# Designing an antibody Fv against acylphosphatase

The target is acylphosphatase from Niastella yeongjuensis.

Target sequence: MEQTISITVIGLVQGVYYRQSTKEKALELGISGIVKNLPNGNVHILATGTAHQLDELVHWCKQGPPHAKVNSVNVEPMEKQVFMSFVIQRS

Starting Fv, numbered sequentially along each chain: VH: QVQLQQSRAELARPGASVKMSCKASGYTSTGEGMQWVKQRPGQALEWIGYIYPGDGDTKNNQKFKDKATLTADKSSSTAYMQLSSLTSDDSAVYYCARNHDDGIYWGQGTTLTVSS VL: DIVLTQSPAILSVTPGDSVSLSCRASQSVDDEFHWYQQRSHESPRLLITYATLLQSGIPSRFSGNGSGTDFTLNINSVETEDFGMYFCQQDRRGRYTFGGGTKLEIK

In silico complex, binder last:
């Protein structure tokens, strides 16, 4: 029943603790995956969970942490991937 | 290459105010927070507070609530800190710092000397 | 506020020795933890970010480990340029706090 999605968050989302807050939210929801900063200023998430869990994560992503200004959230289905936990991928 | 350039050293009298600046260059993101830190000679670093220029939000360490006022000008990528009612305890080096691309970048510091 | 406690306050060694510096946080900071070197009259120099990530231009004799509350900076085969002050720092939720420092000095 689990699926994997790719989430791209566009806006003023780097340098505002977005990745750290995403990790906290994902762990609260029971979601596994990876979050990272992209060179273009966006944040990218690969998330594996149930449809309900992933819907809740995407809803949160539209708001983000207090100092973020999210312009758009683009979601794409992905082939299923298994992650052991939710981690921040640091360069 | 991101750089933080701070204003020149200041000499002030007790009771005065000074305003120092920190300009970000090399990369013009204006949404990232700017942090301010104090270091007296031979002492540990103390966090003063931050400002997020994107929404204008600030937070000060309680110790600096009535001492430091943080502002920013997004169009010039410059953050400011005003220190008021100066005393000799305010003599220190003041740094700005910013989290960027999984690093923390520091300015060169601005030395403030308060003397009668 | 999250308090960072560094030990020892002073560490006296001979060049070539290997040393470990300790920093303990009063509550978990996950991996939002950083190590700095500071020489007299200079701004802090970031050595290790996020507990373990060596910064570009920092010699590989420096390394960091730990997560949560207990963190260690290792210096293998101390060189004469390594003497000076070392600080730990955390930035959880954008609020910086710093350790009191460890002075690494020549024996």
């Amino acid at each position: 029943m689990e699926q994997t999605i790719s989430i791209t968050v566009i806006g003023l989302v780097q340098g505002v603790y977005y990745r750290q807050s995403t990790k906290e939210k994902a762990l609260e929801l029971g979601i596994s995956g990876i979050v990272k900063n992209l060179p273009n200023g966006n944040v990218h998430i690969l998330a594996t969970g149930t449809a309900h869990q992933l819907d809740e994560l995407v809803h949160w992503c539209k708001q983000g942490p207090p100092h973020a200004k999210v312009n758009s959230v683009n979601v794409e289905p992905m082939e299923k991937q298994v992650f052991m936990s939710f981690v921040i991928q640091r360069s | 290459q991101v750089q933080l350039q701070q204003s020149r050293a200041e000499l002030a009298r007790p009771g005065a105010s000074v305003k120092m600046s920190c300009k970000a260059s090399g990369y013009t993101s204006t949404g990232e927070g700017m942090q301010w830190v104090k270091q007296r000679p031979g002492q540990a670093l103390e966090w003063i507070g931050y400002i997020y220029p994107g929404d204008g939000d600030t937070k000060n360490n309680q110790k600096f609530k009535d001492k430091a006022t943080l502002t920013a000008d997004k169009s010039s990528s410059t953050a400011y800190m005003q220190l008021s009612s100066l005393t000799s305890d305010d003599s220190a080096v003041y740094y700005c710092a910013r989290n960027h691309d999984d690093g923390i970048y520091w300015g060169q510091g601005t030395t403030l000397t308060v003397s009668s | 506020d999250i308090v960072l406690t560094q030990s020892p306050a002073i560490l006296s060694v001979t060049p070539g020795d290997s040393v470990s510096l300790s920093c303990r946080a009063s509550q978990s900071v996950d991996d939002e933890f950083h190590w700095y070197q500071q020489r007299s009259h200079e701004s802090p120099r970031l050595l290790i970010t996020y507990a373990t990530l060596l910064q570009s231009g920092i010699p590989s004799r420096f390394s960091g480990n730990g997560s949560g509350t207990d963190f260690t900076l290792n210096i293998n085969s101390v060189e004469t340029e390594d003497f000076g002050m070392y600080f730990c720092q955390q930035d959880r939720r954008g609020r910086y706090t710093f350790g009191g420092g460890t002075k690494l000095e020549i024996k």

All structures and binding effects here are computed predictions, not measurements.

## The heavy-chain loops and their neighbours

Problem: What is heavy-chain G to F at position 31 (CDR-H1) predicted to do to the interaction?

Solution: It loosens it. Glycine grazes target L12 and V16, while phenylalanine rests against L12. That added hydrophobic contact does not explain the loss, and the starting design remains the current lead.

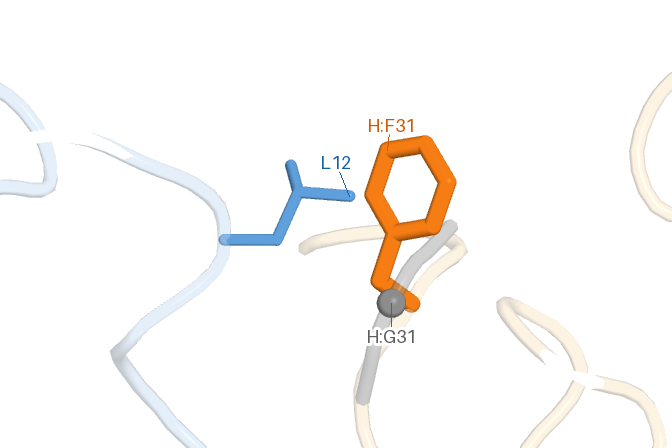
Heavy-chain G to F at position 31 beside target L12, with the old side chain gray, the new one orange and target residues blue. In every panel, a dashed line is a polar contact in that particular model; the text counts only contacts that most of the models share.

Problem: Do heavy-chain G to Y at position 31, Y to R at 52 and D to N at 55 (the last two in CDR-H2) disrupt predicted association?

Solution: Yes, severely. In the current lead, Y52 lies against target V16 and H67, and D55 hydrogen-bonds to H67. The variant has no reliable pose, so no single mutation can be blamed.

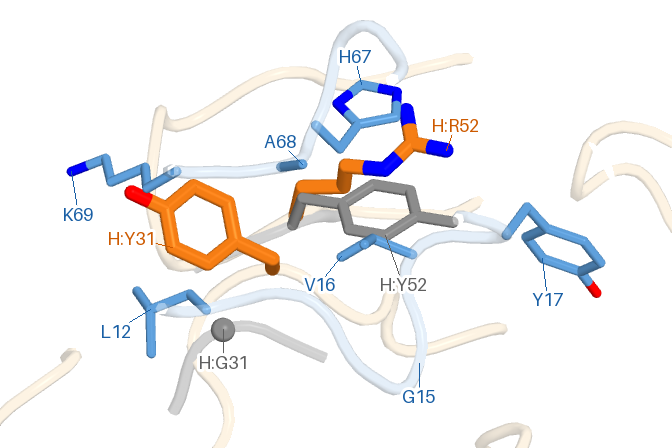
Heavy-chain G to Y at 31 and Y to R at 52, overlaid on the earlier pose near target L12, V16 and H67.

Problem: True or false: predicted binding weakens with heavy-chain G to I at position 33 (CDR-H1) and D to I at 101 (CDR-H3), plus light-chain R to K at 92 (CDR-L3).

Solution: True, by a wide margin. Heavy-chain G33 and D101 only brush target G15 and Q14, while light-chain R92 forms a salt bridge with target E24. Lysine keeps the charge, but the variant's placement is too uncertain to reveal new contacts.

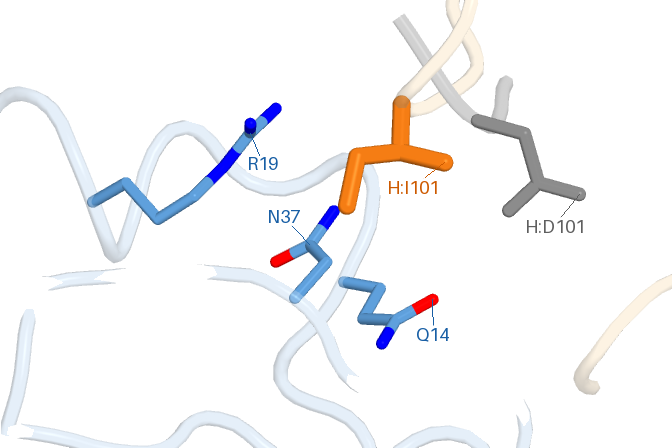
Heavy-chain D to I at 101, overlaid on the earlier pose near target Q14, R19 and N37.

Problem: Say we engineer heavy-chain Y to W at position 52. Predicted gain, loss or no real change?

Solution: Loss. Tryptophan trades target V16 for Y17 and adds a hydrogen bond to H67. Heavy-chain D101 gains a salt bridge to target R19, but D102 loses those to R19 and R90. The larger ring may unsettle distant charge pairs.

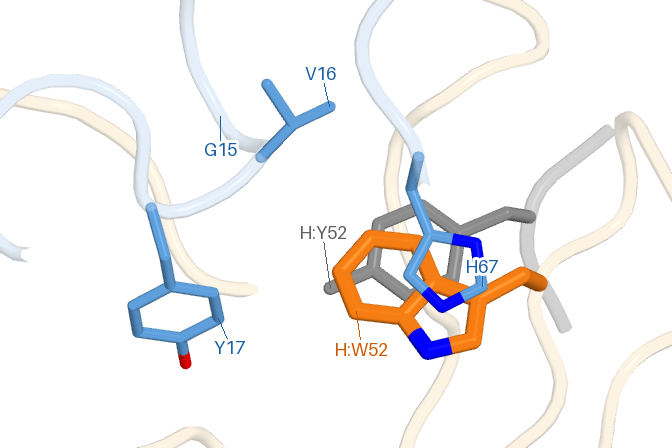
Heavy-chain Y to W at 52 with target V16, Y17 and H67.

Problem: Do heavy-chain Y to T at position 50 and D to N at 57 (both CDR-H2), with light-chain R to Y at 92, make a better predicted binder?

Solution: No, a far worse one, without a trustworthy pose. Heavy-chain Y50 skims target H67 and D57 sits against it. Tyrosine cannot replace the light-chain R92 salt bridge to target E24, which may contribute.

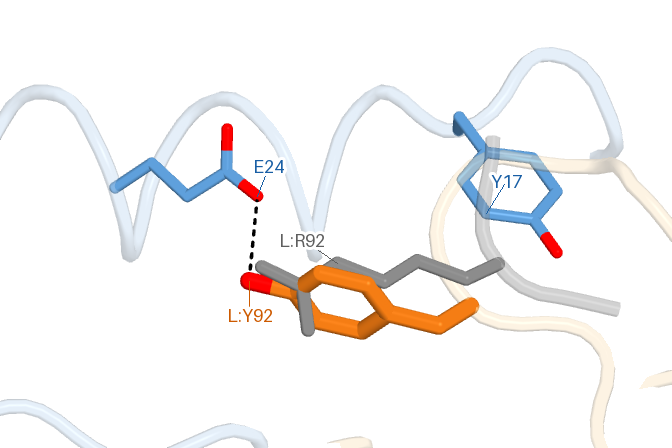
Light-chain R to Y at 92 with target Y17 and E24.

## The light-chain loops and CDR-H3

Problem: Say what heavy-chain D to E at position 57, with light-chain Y to F at 50 (CDR-L2) and D to Y at 91 (CDR-L3), does to the modelled interaction.

Solution: It loosens it greatly. Originally, these residues meet target H67, R90 and Y17 respectively, with light-chain D91 hydrogen-bonding to Y17. With no dependable new pose, the cause stays open.

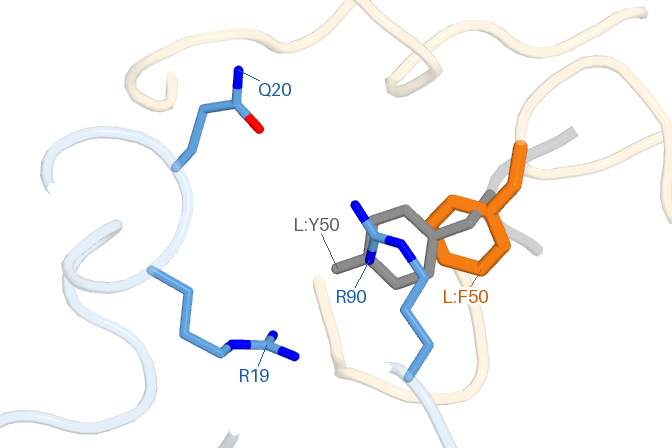
Light-chain Y to F at 50 with target R19, Q20 and R90.

Problem: Do heavy-chain D to E at position 102 (CDR-H3) and light-chain Y to V at 50 disrupt predicted association?

Solution: Yes, severely. Heavy-chain D102 pairs with target R19 and R90, and light-chain Y50 lies against R90. A longer acid or the missing ring could be responsible, but the pose is too uncertain to tell.

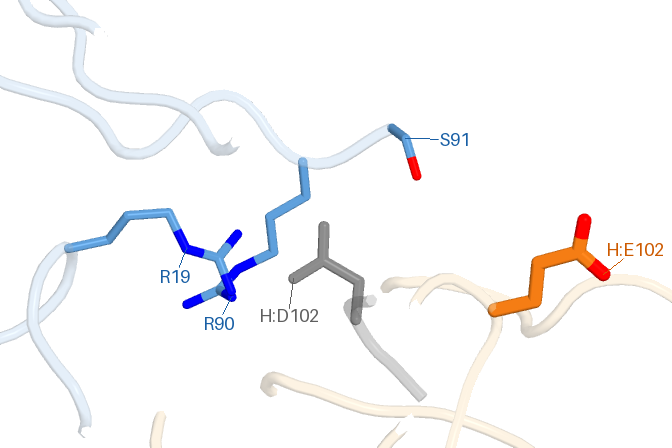
Heavy-chain D to E at 102, overlaid on the earlier pose near target R19, R90 and S91.

Problem: True or false: light-chain G to L at position 94 (CDR-L3) weakens predicted binding.

Solution: False; it strengthens it. Glycine hardly reaches target Y17, whereas leucine settles against the ring, plausibly burying hydrophobic surface. Light-chain D91 loses its hold on Y17, while E32 gains a hydrogen bond to it. This variant becomes the current lead.

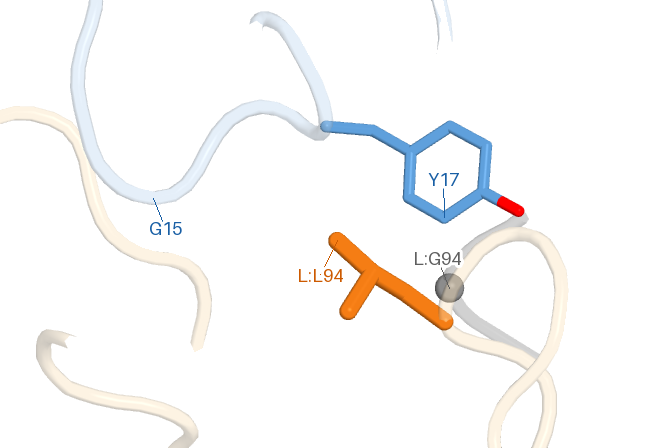
Light-chain G to L at 94 with target G15 and Y17.

## Around target V16, Y17 and H67

Problem: Say we engineer heavy-chain G to Y at position 33 and Y to F at 52. Predicted gain, loss or no real change?

Solution: Gain, and both mutations join the current lead. Where glycine grazed target G15, tyrosine contacts V16 and H67 and hydrogen-bonds to H67. Phenylalanine keeps its predecessor's H67 contact and adds V16. Two rings seem to suit this patch, though their contributions cannot be separated.

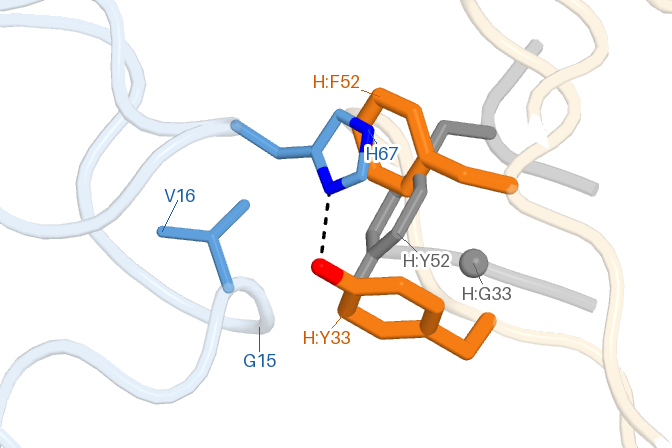
Heavy-chain G to Y at 33 and Y to F at 52 with target G15, V16 and H67.

Problem: Do heavy-chain S to F at position 29 (CDR-H1) and G to D at 31, with light-chain L to G at 94, improve predicted binding?

Solution: No, it is much worse. Heavy-chain position 29 makes no lasting contact either way, and D31 meets target L12. Light-chain G94 trades leucine's packing on target Y17 for a backbone hydrogen bond. Heavy-chain D102 also loses contacts at target R90 and S91.

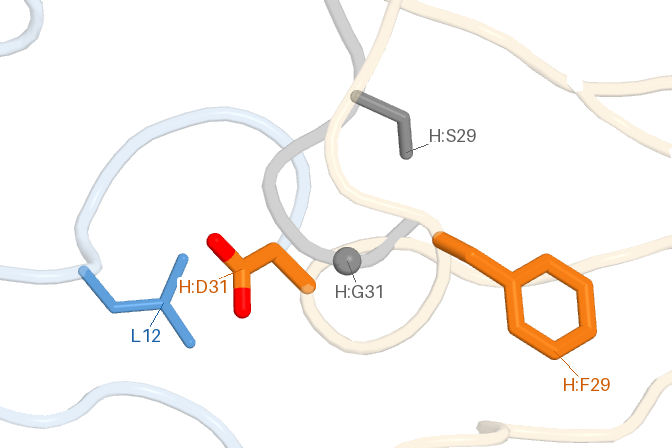
Heavy-chain G to D at 31 and S to F at 29 with target L12.

Problem: What are heavy-chain D to S at position 101, with light-chain Y to W at 50 and L to E at 94, predicted to do to the interaction?

Solution: They loosen it greatly. Heavy-chain S101 loses aspartate's backbone hydrogen bond to target R19. Light-chain W50 still touches target R90 but loses tyrosine's hydrogen bond, and E94 puts charge against target Y17. Heavy-chain D102 loses its R90 salt bridge too, so several causes are possible.

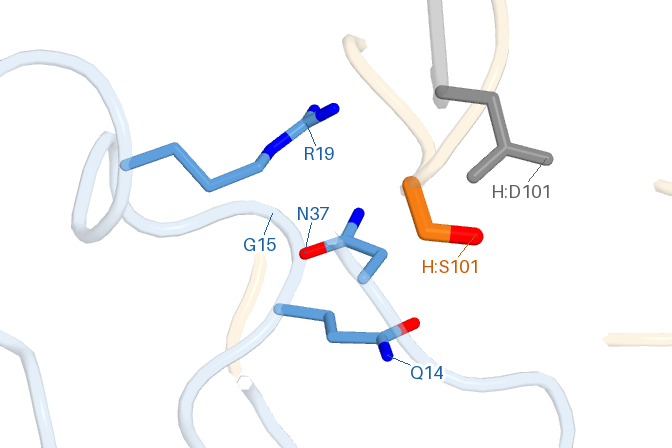
Heavy-chain D to S at 101 with target Q14, R19 and N37.

Problem: Does light-chain L to G at position 94, alone, disrupt predicted association?

Solution: Yes. Contact with target Y17 dwindles at this position. Light-chain D91 regains hydrogen bonds to Y17, while E32 loses one. This reversal supports the value of leucine's packing, and L94 stays.

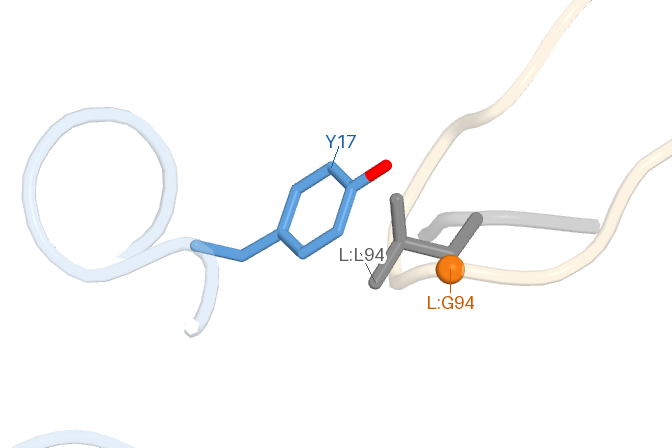
Light-chain L to G at 94 with target Y17.

Problem: True or false: predicted binding weakens with heavy-chain G to D at position 31, plus light-chain L to I at 53 (CDR-L2) and Y to W at 96 (CDR-L3).

Solution: False; it strengthens, and all three join the current lead. Heavy-chain position 31 still skims target Q14, G15 and V16. Light-chain position 53 still rests on target R90, and 96 has no stable contact before or after. The contacts do not explain the gain.

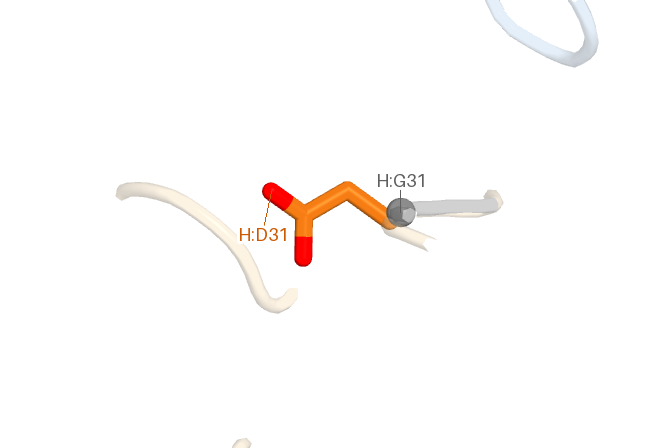
Heavy-chain G to D at 31, with no target residue close enough to draw.

Problem: Say we engineer heavy-chain S to F at position 29 and N to Q at 99 (CDR-H3), with light-chain L to G at 94. Predicted gain, loss or no real change?

Solution: Loss. Heavy-chain Q99 gains a hydrogen bond to target Y17, as does the light-chain G94 backbone, while heavy-chain F29 stays out of contact. The pose shifts, and heavy-chain D102 loses its salt bridge to target R19. Again, hydrogen bonds appear not to compensate for leucine.

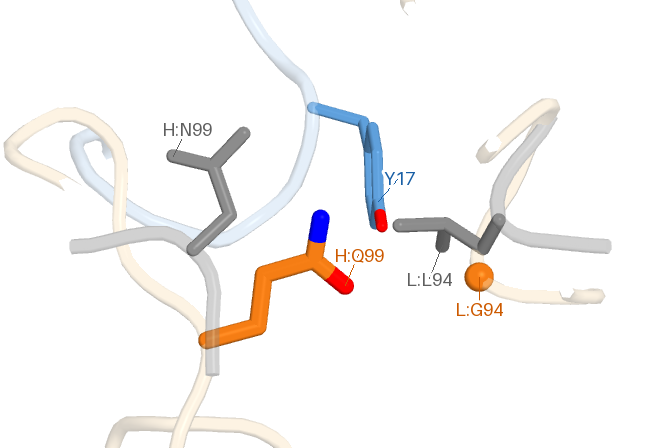
Light-chain L to G at 94 and heavy-chain N to Q at 99 with target Y17.

## Around target R19, K23 and R90

Problem: Does heavy-chain D to Q at position 102 make a better predicted binder?

Solution: No, a far worse one. Aspartate forms salt bridges with target R19 and R90 and hydrogen-bonds to S91, whereas neutral glutamine merely brushes R90. This lone mutation suggests that a well-placed negative charge is central here.

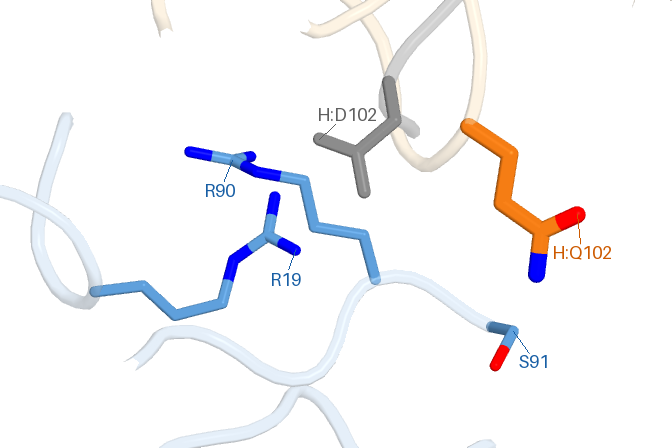
Heavy-chain D to Q at 102 with target R19, R90 and S91.

Problem: Say what heavy-chain S to F at position 29 and G to I at 103 (CDR-H3) do to the modelled interaction.

Solution: They loosen it. Neither position holds the target before or after. Heavy-chain D102 loses its hydrogen bond to the target S91 backbone, perhaps because bulk next door reshapes the loop.

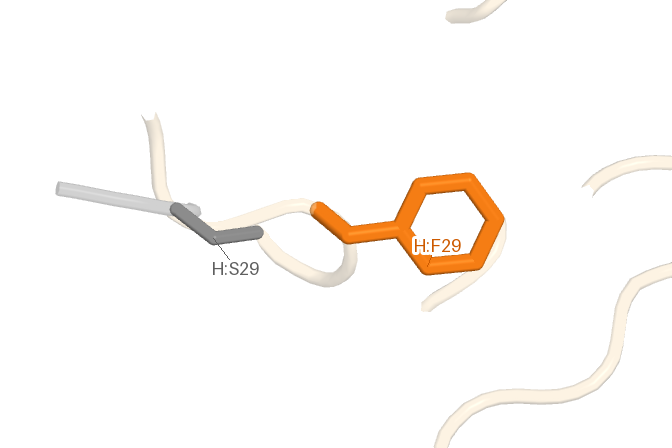
Heavy-chain S to F at 29, with the old binder overlaid on the new pose and no target residue close enough to draw.

Problem: Does light-chain D to E at position 30 (CDR-L1) disrupt predicted association?

Solution: Yes. Glutamate keeps the salt bridge to target K23 but loses the hydrogen bond to Q20, and light-chain R92 loses its pairing with target E24. The shorter acid apparently fits better.

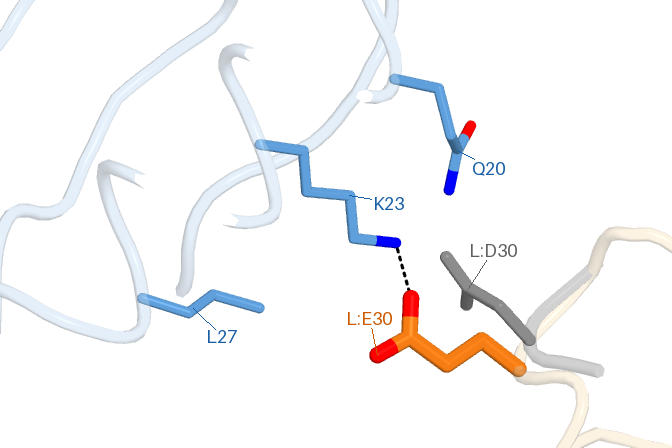
Light-chain D to E at 30 with target Q20, K23 and L27.

Problem: True or false: predicted binding weakens with heavy-chain Y to K at position 33, D to L at 101 and D to N at 102.

Solution: True, greatly, and no credible pose emerges. The mutations remove the ring against target V16 and H67, a side chain at a position bonded to S91, and the charge paired with R19 and R90. Any of these could contribute.

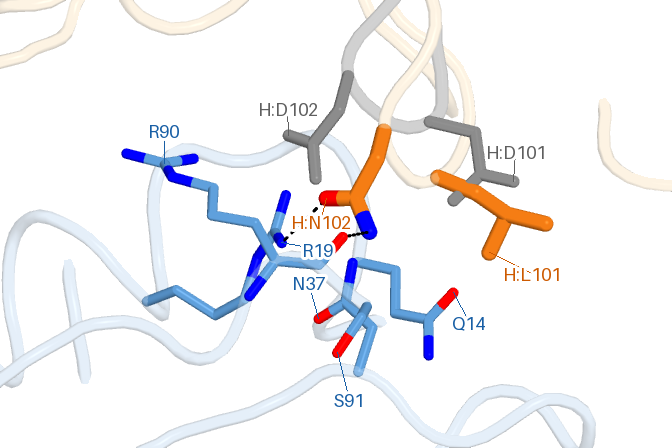
Heavy-chain D to N at 102 and D to L at 101 with target R19, R90 and S91.

## The whole interface

The best design carries heavy-chain D31, Y33 and F52 with light-chain I53, L94 and W96. Its interface is confidently modelled, and it is predicted to bind far better than the start.

Final sequence: VH: QVQLQQSRAELARPGASVKMSCKASGYTSTDEYMQWVKQRPGQALEWIGYIFPGDGDTKNNQKFKDKATLTADKSSSTAYMQLSSLTSDDSAVYYCARNHDDGIYWGQGTTLTVSS VL: DIVLTQSPAILSVTPGDSVSLSCRASQSVDDEFHWYQQRSHESPRLLITYATILQSGIPSRFSGNGSGTDFTLNINSVETEDFGMYFCQQDRRLRWTFGGGTKLEIK

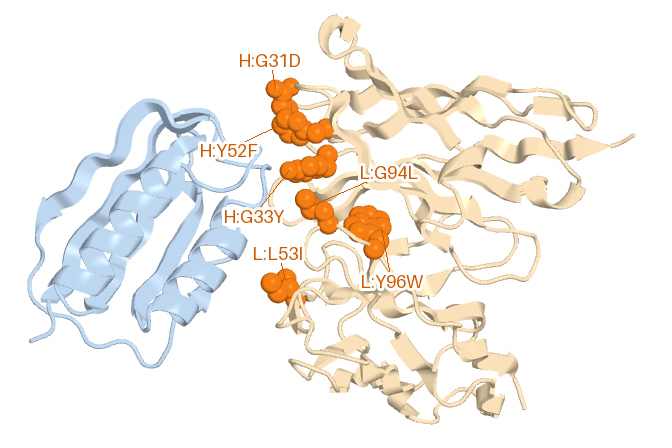
The final complex, with the target pale blue, the binder pale orange and side chains that differ from the start as orange spheres.

The predictions favor short acids facing the target's basic residues: heavy-chain D102 at R19 and R90, and light-chain D30 at K23 and Q20. Light-chain D31, Y50 and I53 also meet target R90, while light-chain R92 and R93 pair with target E24.

They favor hydrophobic packing on target Y17 from light-chain L94, and aromatic heavy-chain Y33 and F52 against target V16 and H67, with heavy-chain D55 and D57 hydrogen-bonding to H67.

They disfavor neutralizing heavy-chain D102, lengthening light-chain D30, shrinking light-chain L94 to glycine, and placing phenylalanine at heavy-chain 31 or tryptophan at heavy-chain 52. An added contact is not enough, particularly when existing salt bridges are lost.